Researcher: The target is a Fic/DOC family protein from Haemophilus, possibly a single domain of it: MREDYQLFETQIFNKYFYPNNTLKNKLSIQDKSKLLQYEDMIVSLKMPTRPKLQSFSLQEIQLLHYHLFNEIYEWAGKIRDYQTMRGKNAIFCAPKYIYSYYNKTITKRLENLIFPIKENFIYQAAYFINEFNVIHPFLDGNGRITRLFLQDLVEKNGNSIDLTKVNKDSWYMAMAHGFDTDLSLLEREIESLII

The starting nanobody, numbered sequentially along its chain, is: QVQLAESGGGLVQPGGSLRLSCSASGGTSPRRFDGWYRQAPGKQRELVASIEGFPRGITNYADSVKGRFTISRDNVEKRVYLEMNNLKPEDTAVYYCNAVTLMGEYWGQGTQVTVSS

Predicted structure:
């Protein structure tokens, strides 16, 4: 369901998916609903011991993704080396550019900020998770990494966030508008989640 | 692919003003960052001013130019401007415009600004 917006070239699709659009996996599960149930169970079991993001480096992001997904997918923690898109008209970050774009828009920007951010923290948080979203560094699981990025960023700022209150439909709408660089809906989503 | 062209450079006296313009052509990906960099003789290229995001346009400036330089952007015409006021000899450099999209980073060829009495 969350991956319905992603498009792939045929050779890439065939490498990573069964014909019915189910991800190939270490468990050889070909039923999409069953795979999602096992994925949710395993991720839930791994969540209490997940690494916390401190520098928010791409390396930390890869370790977090690996921790959550390594028992399920061979590609856990690996940055994609192929192009993919959001639907037919929007291109995620070019694979050869992912490292330099992440460095410029996330790493260098964070280095220039002093925590706690006193003004415009909600805007800054929306900016960072939006840029992570459009980078889209992994084949799948980017949504959960994005939310954990947000949680750790909010905690770094001395605040708390309740991600159990996320409304799935409004969140997807906000992220879609953020893809076109309009962060207003995403700011509203984040503000409503801050405790 | 995005192609960038700077204009507006030249020779000016200390205390004077210049307005640099950067025009863009090509490319279909949204512009996510626009910046002005400069490189003085014998020095490394440095960020002078940047503007990012849409429609808000959050700006950032090097400490050496704060209060004297202003970056602005015309999103319809795809132009980025750098208004430079109260120019000093240490502002002498080649100025480059820079744009970042999800498909790559792009640079203009540079325009010379010389501040001399």
């Amino acid at each position: 369901m969350r991956e319905d917006y992603q498009l792939f070239e045929t050779q890439i699709f065939n490498k990573y998916f069964y014909p019915n659009n189910t991800l190939k996996n270490k468990l050889s599960i070909q039923d999409k609903s069953k795979l999602l149930q096992y994925e949710d169970m395993i991720v839930s079991l791994k969540m209490p011991t997940r690494p916390k993001l401190q520098s928010f480096s791409l390396q930390e992001i890869q370790l977090l993704h690996y921790h959550l997904f390594n028992e399920i997918y061979e590609w856990a923690g690996k940055i994609r080396d192929y192009q993919t898109m959001r639907g037919k008209n929007a291109i995620f970050c070019a694979p050869k550019y992912i490292y330099s774009y992440y460095n410029k828009t996330i790493t260098k920007r964070l280095e220039n900020l002093i925590f706690p951010i006193k003004e415009n923290f909600i805007y800054q948080a929306a900016y960072f998770i939006n840029e992570f979203n459009v980078i889209h560094p992994f084949l799948d699981g980017n949504g959960r990494i994005t939310r954990l990025f947000l949680q750790d960023l909010v905690e770094k700022n001395g605040n708390s966030i309740d991600l159990t209150k996320v409304n799935k439909d409004s969140w997807y709408m906000a992220m879609a508008h953020g893809f076109d660089t309009d962060l207003s809906l995403l700011e509203r989503e984040i503000e409503s989640l801050i405790i | 692919q995005v192609q960038l062209a700077e204009s507006g450079g030249g020779l000016v006296q200390p205390g004077g003003s210049l307005r640099l313009s950067c025009s863009a052509s090509g490319g279909t990906s949204p512009r996510r960052f626009d910046g002005w960099y400069r490189q003085a003789p014998g020095k490394q290229r440095e960020l002078v001013a940047s503007i990012e995001g849409f429609p808000r346009g959050i700006t950032n400036y090097a400490d050496s130019v704060k209060g004297r330089f202003t970056i602005s952007r015309d999103n319809v015409e795809k132009r980025v401007y750098l208004e430079m006021n109260n120019l000093k000899p240490e502002d002498t450099a080649v100025y480059y415009c820079n744009a970042v999209t999800l498909m790559g980073e792009y640079w203009g060829q540079g325009t010379q600004v010389t501040v001399s009495s």

Modeller: Every structure and every conclusion about binding here comes from computational prediction, not measurement.

Researcher: What does Gly104Arg/Glu105Met do in the nanobody's CDR3?

Modeller: Neither original residue has assignable contacts, because the starting design has no reliable placement on the target. The variant is a poorer predicted binder. Its placement is also uncertain, so contacts cannot explain the difference, and the start remains the incumbent.

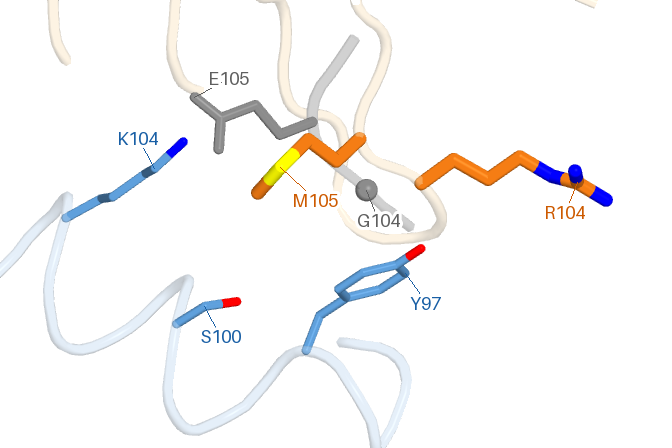
Gly104Arg/Glu105Met is shown with target Tyr97, Ser100 and Lys104, with old side chains in gray, new ones in orange and target residues in blue. These views use one predicted model apiece and draw its polar contacts as dashes; a bond that most other predictions lack is treated as absent in the text.

Researcher: And Ser29Phe/Arg56Gly, in CDR1 and CDR2?

Modeller: Again there are no dependable contacts to begin with. This is a large predicted gain, and the variant becomes the incumbent. The nanobody now has a defined pose, with Phe29 against target Ile91 and Gly56 making no consistent contact. A new hydrophobic contact may help, as may removing a long, charged side chain, but the two effects cannot be separated.

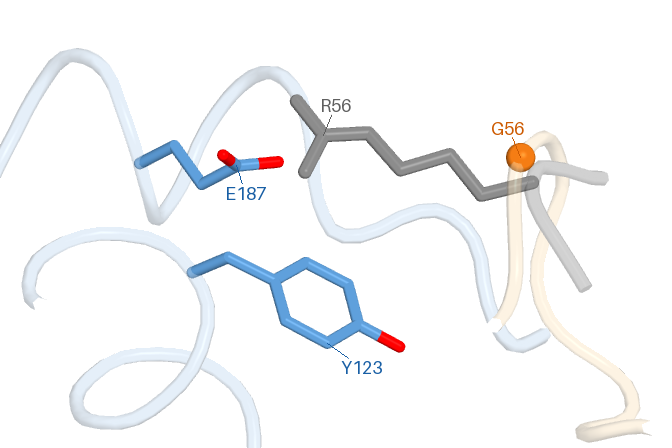
Arg56Gly is shown with target Tyr123 and Glu187.

Researcher: How does Phe54Met/Glu105Val compare with that incumbent?

Modeller: Phe54 in CDR2 rests against target Tyr127, Thr181 and Leu183, while Glu105 forms a salt bridge with target Lys104. Replacing them is predicted to destabilize the complex severely, and no trustworthy pose remains. Methionine lacks the flat ring and valine lacks the charge, so either could be responsible.

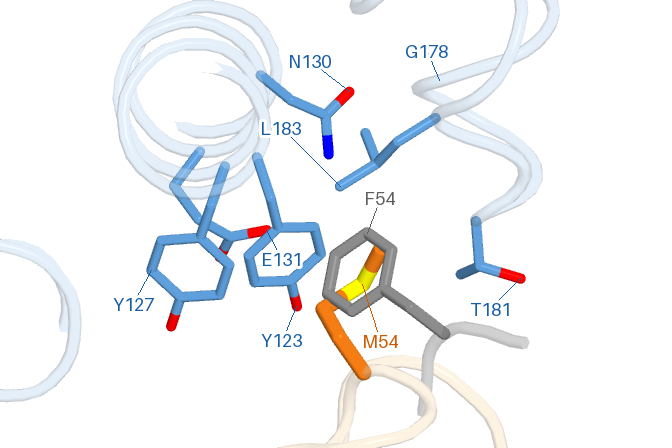
Phe54Met is shown with target residues including Tyr127, Thr181 and Leu183.

Researcher: What about Phe29Met/Gly104His?

Modeller: Phe29 lies against target Ile91, and Gly104 just grazes target Tyr97. Predicted binding is essentially unchanged, so the incumbent stays. Met29 only brushes Ile91, His104 remains marginal at Tyr97, and the nanobody's Met103 picks up target Gln83. Either these positions tolerate the substitutions or small effects cancel.

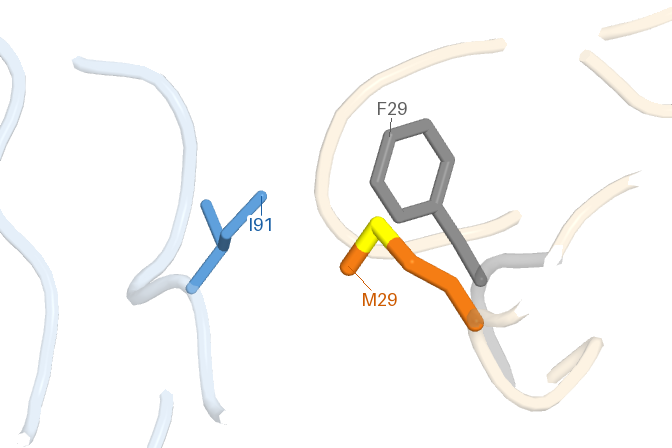
Phe29Met is shown with target Ile91.

Researcher: Suppose the histidine has a different partner, in Pro55Arg/Gly104His?

Modeller: Pro55 in CDR2 makes only glancing contact with target Thr181, as Gly104 does with target Tyr97. The pair is expected to reduce affinity. Yet Arg55 adds a backbone hydrogen bond with Thr181 and a salt bridge with target Asp182, while His104 still skims Tyr97. The contacts do not explain the loss. Since the histidine was tolerated before, suspicion falls on position 55, perhaps on losing proline's rigidity.

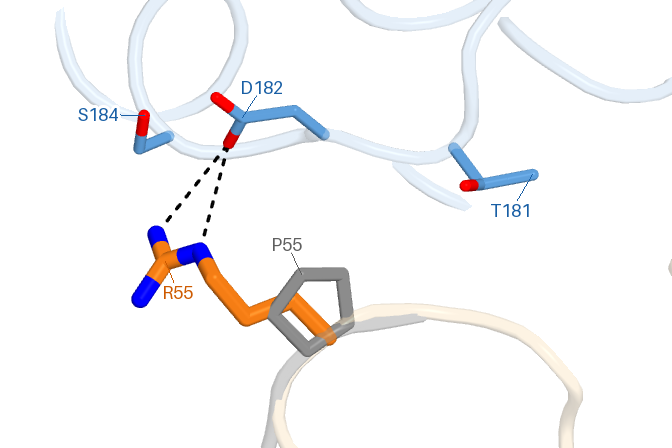
Pro55Arg is shown with target Thr181, Asp182 and Ser184.

Researcher: How does Thr101Val/Met103Trp fare in CDR3?

Modeller: The nanobody's Thr101 lightly touches target Tyr101, and Met103 packs against target Ile91 and Ala94. The result is a predicted loss. Val101 stays peripheral, Trp103 merely brushes target Ala94 and Tyr97, and the Glu105 salt bridge to target Lys104 disappears. A rigid indole may fit less well than flexible methionine, though the valine could contribute.

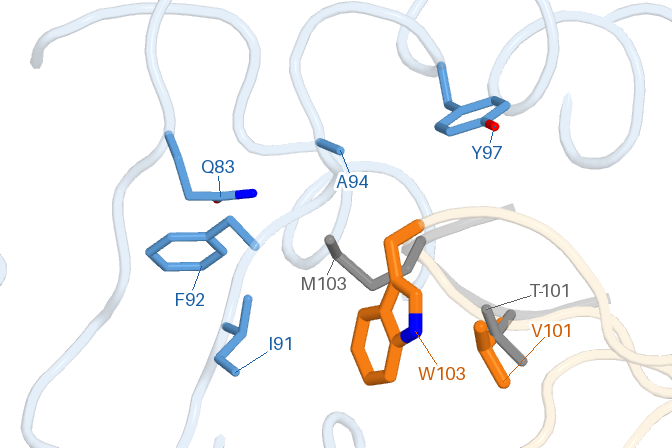
Thr101Val/Met103Trp is shown with target residues including Ile91, Ala94 and Tyr97.

Researcher: And aromatic rings in that loop, with Thr101Tyr/Gly104Phe?

Modeller: Both original residues are at the edge of contact, Thr101 with target Tyr101 and Gly104 with target Tyr97. This is a much poorer predicted binder, with no dependable pose. The rings might crowd the interface or reshape CDR3, but there are no contacts to confirm that.

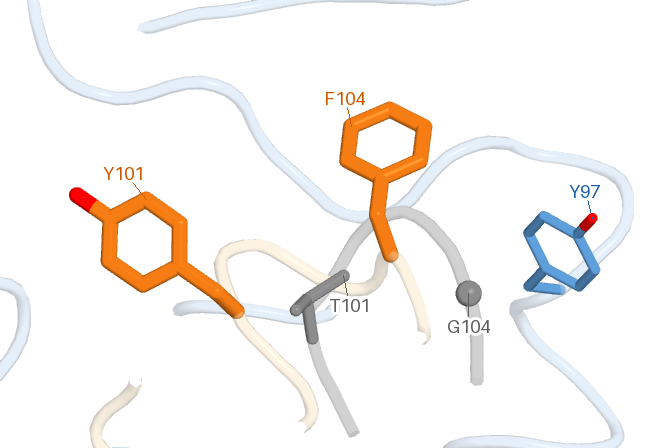
Thr101Tyr/Gly104Phe is shown with target Tyr97.

Researcher: What happens with Arg32Thr/Glu105Arg?

Modeller: Arg32 in CDR1 forms a salt bridge with target Glu131, hydrogen-bonds to target Tyr101 and the Phe179 backbone, and packs against Tyr101 and Val134. Glu105 pairs with target Lys104. The variant is expected to reduce affinity sharply, and its placement becomes uncertain. Threonine lacks arginine's reach and charge, while Arg105 would put a positive charge beside the lysine. Both plausibly hurt.

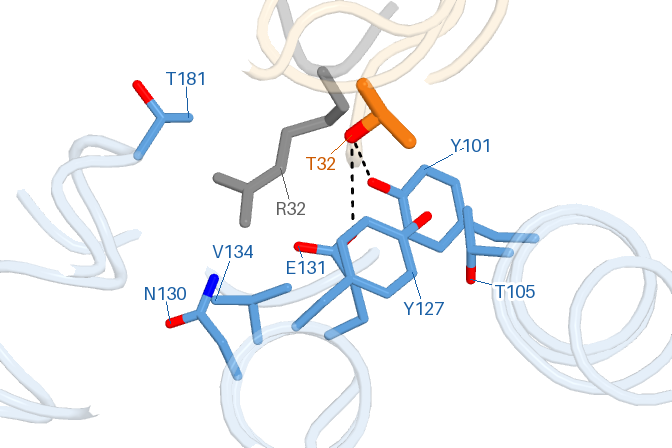
Arg32Thr is shown with target residues including Tyr101, Glu131 and Val134.

Researcher: What of Gly57Glu/Gly104Leu?

Modeller: Gly57 in CDR2 grazes target Tyr123, and Gly104 grazes target Tyr97. The substitutions are predicted to destabilize the complex. Glu57 finds no regular partner, Leu104 stays marginal, and the pose shifts. Arg32 loses its contacts with target Tyr101 and its salt bridge with Glu131, which now pairs with the nanobody's Arg31. One or both glycines may allow a loop shape that keeps Arg32 seated.

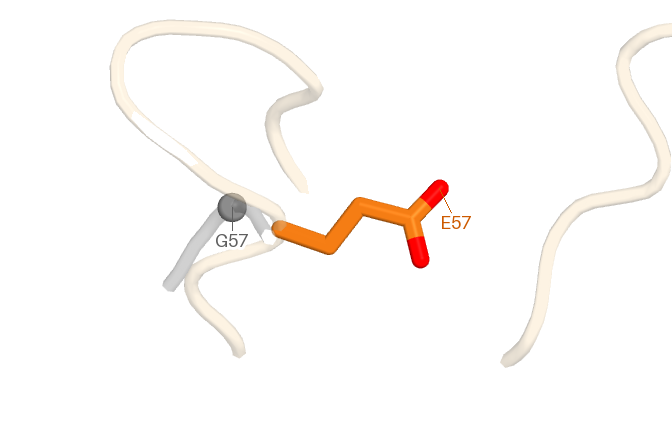
Gly57Glu is shown with the old binder laid onto the new pose and no target residue close enough to draw.

Researcher: And Phe54Thr/Glu105Asp?

Modeller: These replace the ring against target Tyr127, Thr181 and Leu183, and the acid paired with target Lys104. The variant is a poorer predicted binder. Asp105 keeps the salt bridge. Thr54 keeps Thr181 and Leu183 and hydrogen-bonds to target Tyr123, but no longer packs against Tyr127. Lost aromatic packing is the likelier cause, although the shorter acid may matter too.

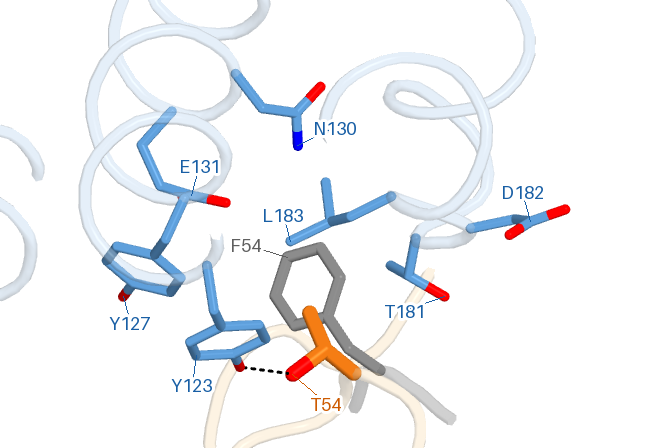
Phe54Thr is shown with target residues including Tyr123, Tyr127, Thr181 and Leu183.

Researcher: What do the adjacent substitutions Phe54Pro/Pro55Lys do?

Modeller: Phe54 sits against target Tyr127, Thr181 and Leu183, with Pro55 just reaching Thr181. The predicted loss is large, and the pose is no longer credible. Removing the ring and moving the proline probably disturbs both the packing and the backbone of CDR2.

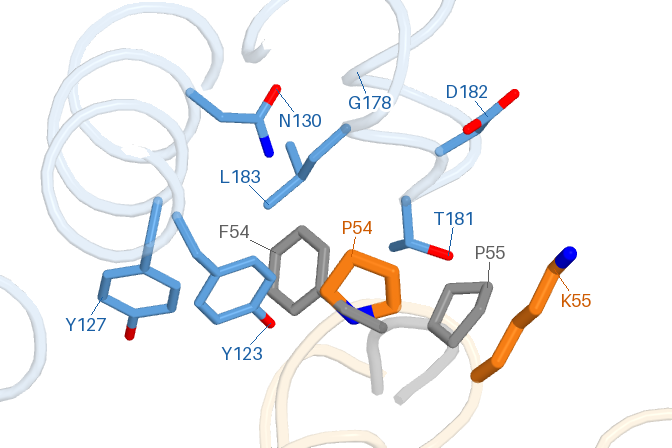
Phe54Pro/Pro55Lys is shown with target residues including Tyr127, Thr181 and Leu183.

Researcher: And Phe54Trp/Gly104Tyr, which keeps position 54 aromatic?

Modeller: The starting contacts are Phe54 with target Tyr127, Thr181 and Leu183, and Gly104 faintly with target Tyr97. This pair is predicted to destabilize the complex greatly, leaving no reliable placement. Tryptophan may be too large for the site, but the other variant with a six-membered ring at 104 also lost its pose, so the blame is unclear.

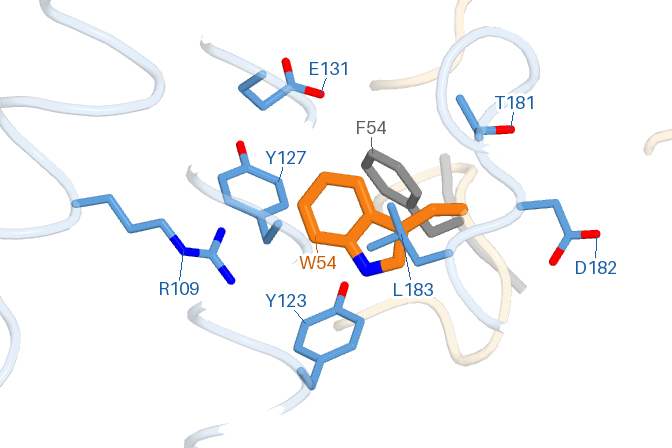
Phe54Trp is shown laid onto the earlier design's pose, with target residues including Tyr127, Thr181 and Leu183.

Researcher: How does Gly56Leu/Leu102Ile turn out?

Modeller: Gly56 has no consistent target contact. Leu102 in CDR3 packs against target Cys93, Tyr101 and Val134, and its backbone hydrogen-bonds with that of Ala94. The variant is a far better predicted binder and becomes the incumbent. Ile102 keeps those contacts, while Leu56 packs against target Tyr123 and hydrogen-bonds to it through the backbone. Arg32 adds packing with target Glu131 and a hydrogen bond to the Gly178 backbone, and the nanobody's Tyr37 hydrogen-bonds to target Lys104. Covering the tyrosine ring with leucine is a plausible reason, though isoleucine may also fit better.

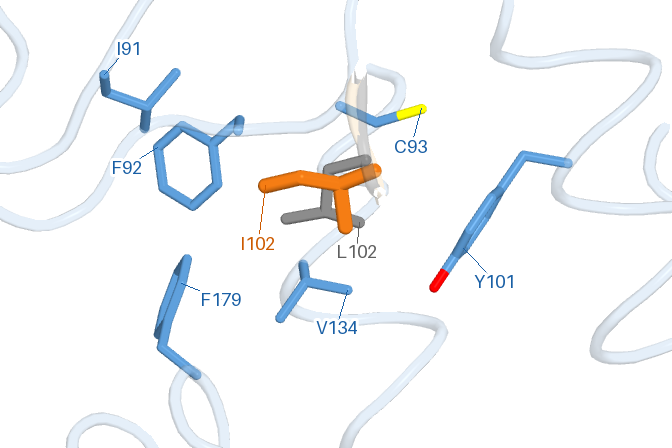
Leu102Ile is shown with target residues including Cys93, Tyr101 and Val134.

Researcher: On that background, what does Phe33Ile/Pro55Ser do?

Modeller: Phe33 in CDR1 lies against target Thr105 and Tyr127, and Pro55 now packs against target Tyr123. The pair is expected to enhance affinity and is carried forward. Ile33 contacts target Lys104 and Thr105, and the Ser55 backbone hydrogen-bonds to Tyr123. Pro30 gains packing with target Thr181 and Glu105 with Lys104, while Arg32 gives up packing with Glu131 and Val100 with Lys104. A smaller side chain at 33 may let the loops settle differently. Proline is evidently dispensable here, so rigidity alone is a doubtful explanation for the Arg55 result.

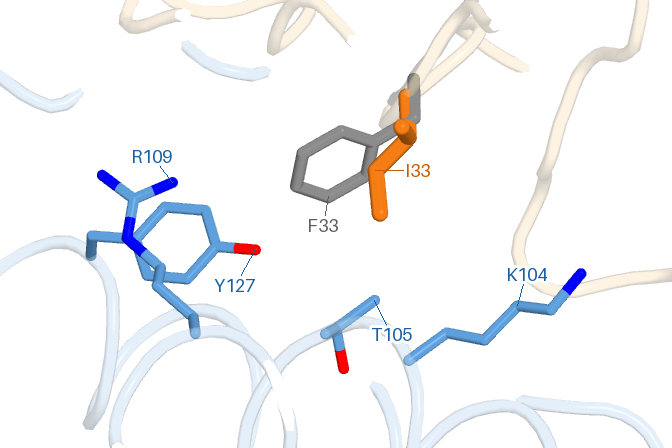
Phe33Ile is shown with target Lys104, Thr105, Arg109 and Tyr127.

Researcher: What about Ile33Arg/Val100Leu?

Modeller: Ile33 touches target Lys104 and Thr105, and Val100 in CDR3 touches target Tyr101. This is a predicted loss against the incumbent. Leu100 reaches both Tyr101 and Lys104, and Arg32 gains packing with target Glu131 and Val134, but Pro30 loses target Asp180. Arg33 brings its positive charge close to Lys104, and that repulsion may outweigh the added packing.

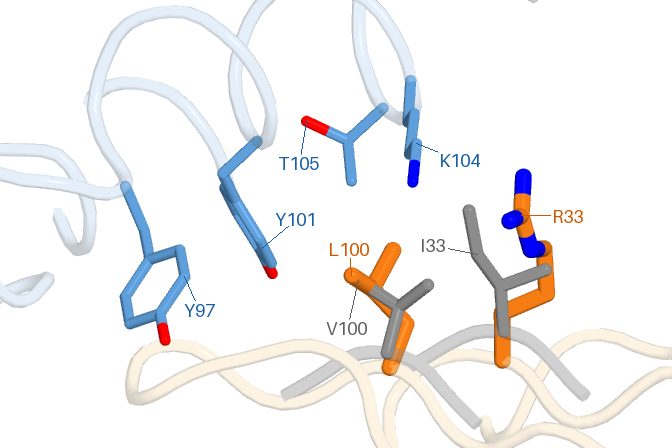
Ile33Arg/Val100Leu is shown with target Tyr97, Tyr101, Lys104 and Thr105.

Researcher: And Arg32Phe/Gly57Phe?

Modeller: Arg32 pairs with target Glu131, hydrogen-bonds to Tyr101 and the Gly178 and Phe179 backbones, and packs against Tyr101 and Thr181. Gly57 skims target Tyr123. Affinity is expected to fall steeply. Neither phenylalanine holds a contact, and the nanobody's Arg31 moves in on target Glu131, Val134 and Gly178. Phe29 loses target Ile91, Pro30 loses Asp180, and Glu52 loses its packing with Tyr123. Arginine's return to Glu131 suggests that this site prefers a positively charged hydrogen-bond donor, although Phe57 may share the blame.

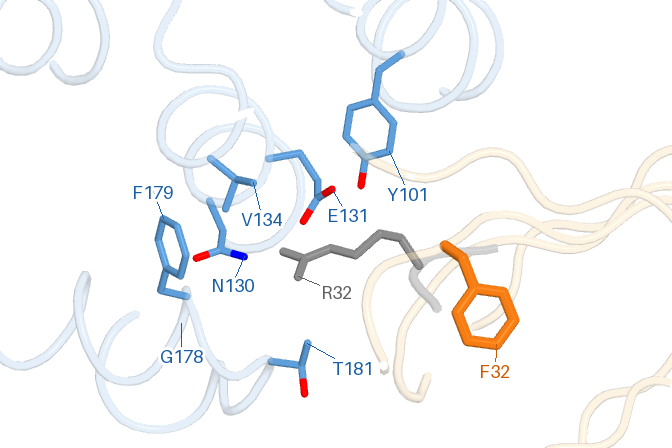
Arg32Phe is shown with target residues including Tyr101, Glu131, Gly178 and Phe179.

Researcher: What is the effect of Ile58Asn/Gly104Gln?

Modeller: Ile58 in CDR2 packs against target Tyr123, and Gly104 is at the fringe of target Tyr97. The variant is a much poorer predicted binder. Gln104 does pack against Tyr97, and Arg32 gains target Val134, but Asn58 only brushes target Arg109, Tyr123 and Gln124. Packing is also lost between Glu52 and Tyr123, Ile33 and target Thr105, and Pro30 and target Thr181. A polar amide probably covers Tyr123 less well than isoleucine, though the glutamine's part is unresolved.

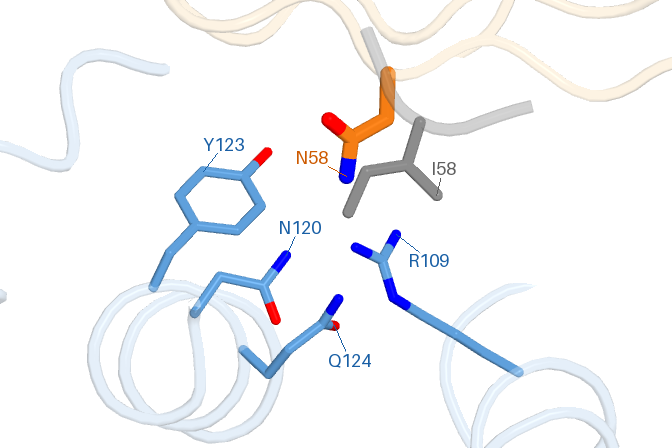
Ile58Asn is shown with target Arg109, Asn120, Tyr123 and Gln124.

Researcher: Which design is best overall?

Modeller: The one carrying Ser29Phe/Phe33Ile/Pro55Ser/Arg56Leu/Leu102Ile. It is a far better predicted binder than the start, with a confidently modelled interface. Its sequence is: QVQLAESGGGLVQPGGSLRLSCSASGGTFPRRIDGWYRQAPGKQRELVASIEGFSLGITNYADSVKGRFTISRDNVEKRVYLEMNNLKPEDTAVYYCNAVTIMGEYWGQGTQVTVSS

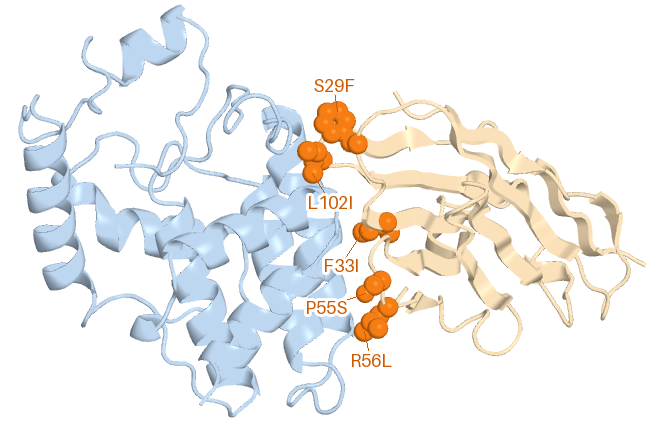
The final complex is shown with the target in pale blue, the binder in pale orange and side chains that differ from the start as orange spheres.

Researcher: So what does this target want from a binder?

Modeller: The predictions favor a few well-placed charges among fitted hydrophobic side chains. In CDR1, they favor arginine at 32 for target Glu131, Tyr101 and the backbone of Gly178 and Phe179. Around it are phenylalanine or methionine at 29 near target Ile91, Pro30 against Asp180 and Thr181, and isoleucine at 33 beside Lys104 and Thr105.

In CDR2, they favor phenylalanine at 54 against target Tyr127, Thr181 and Leu183. Aliphatic side chains at 56 and 58 cover target Tyr123, which also hydrogen-bonds with the backbone at 55 and 56 and with Glu52, itself paired with target Arg109. In CDR3, they favor a branched hydrophobic residue at 102 against target Cys93, Tyr101 and Val134, methionine at 103 by Ala94, and glutamate at 105 for Lys104.

They disfavor positive charge near target Lys104, replacing Arg32 or Phe54, a polar residue at 58, and bulk in place of Gly57 or Gly104, where only histidine at 104 appears tolerated. Because the substitutions come in pairs, each single-position preference remains an inference.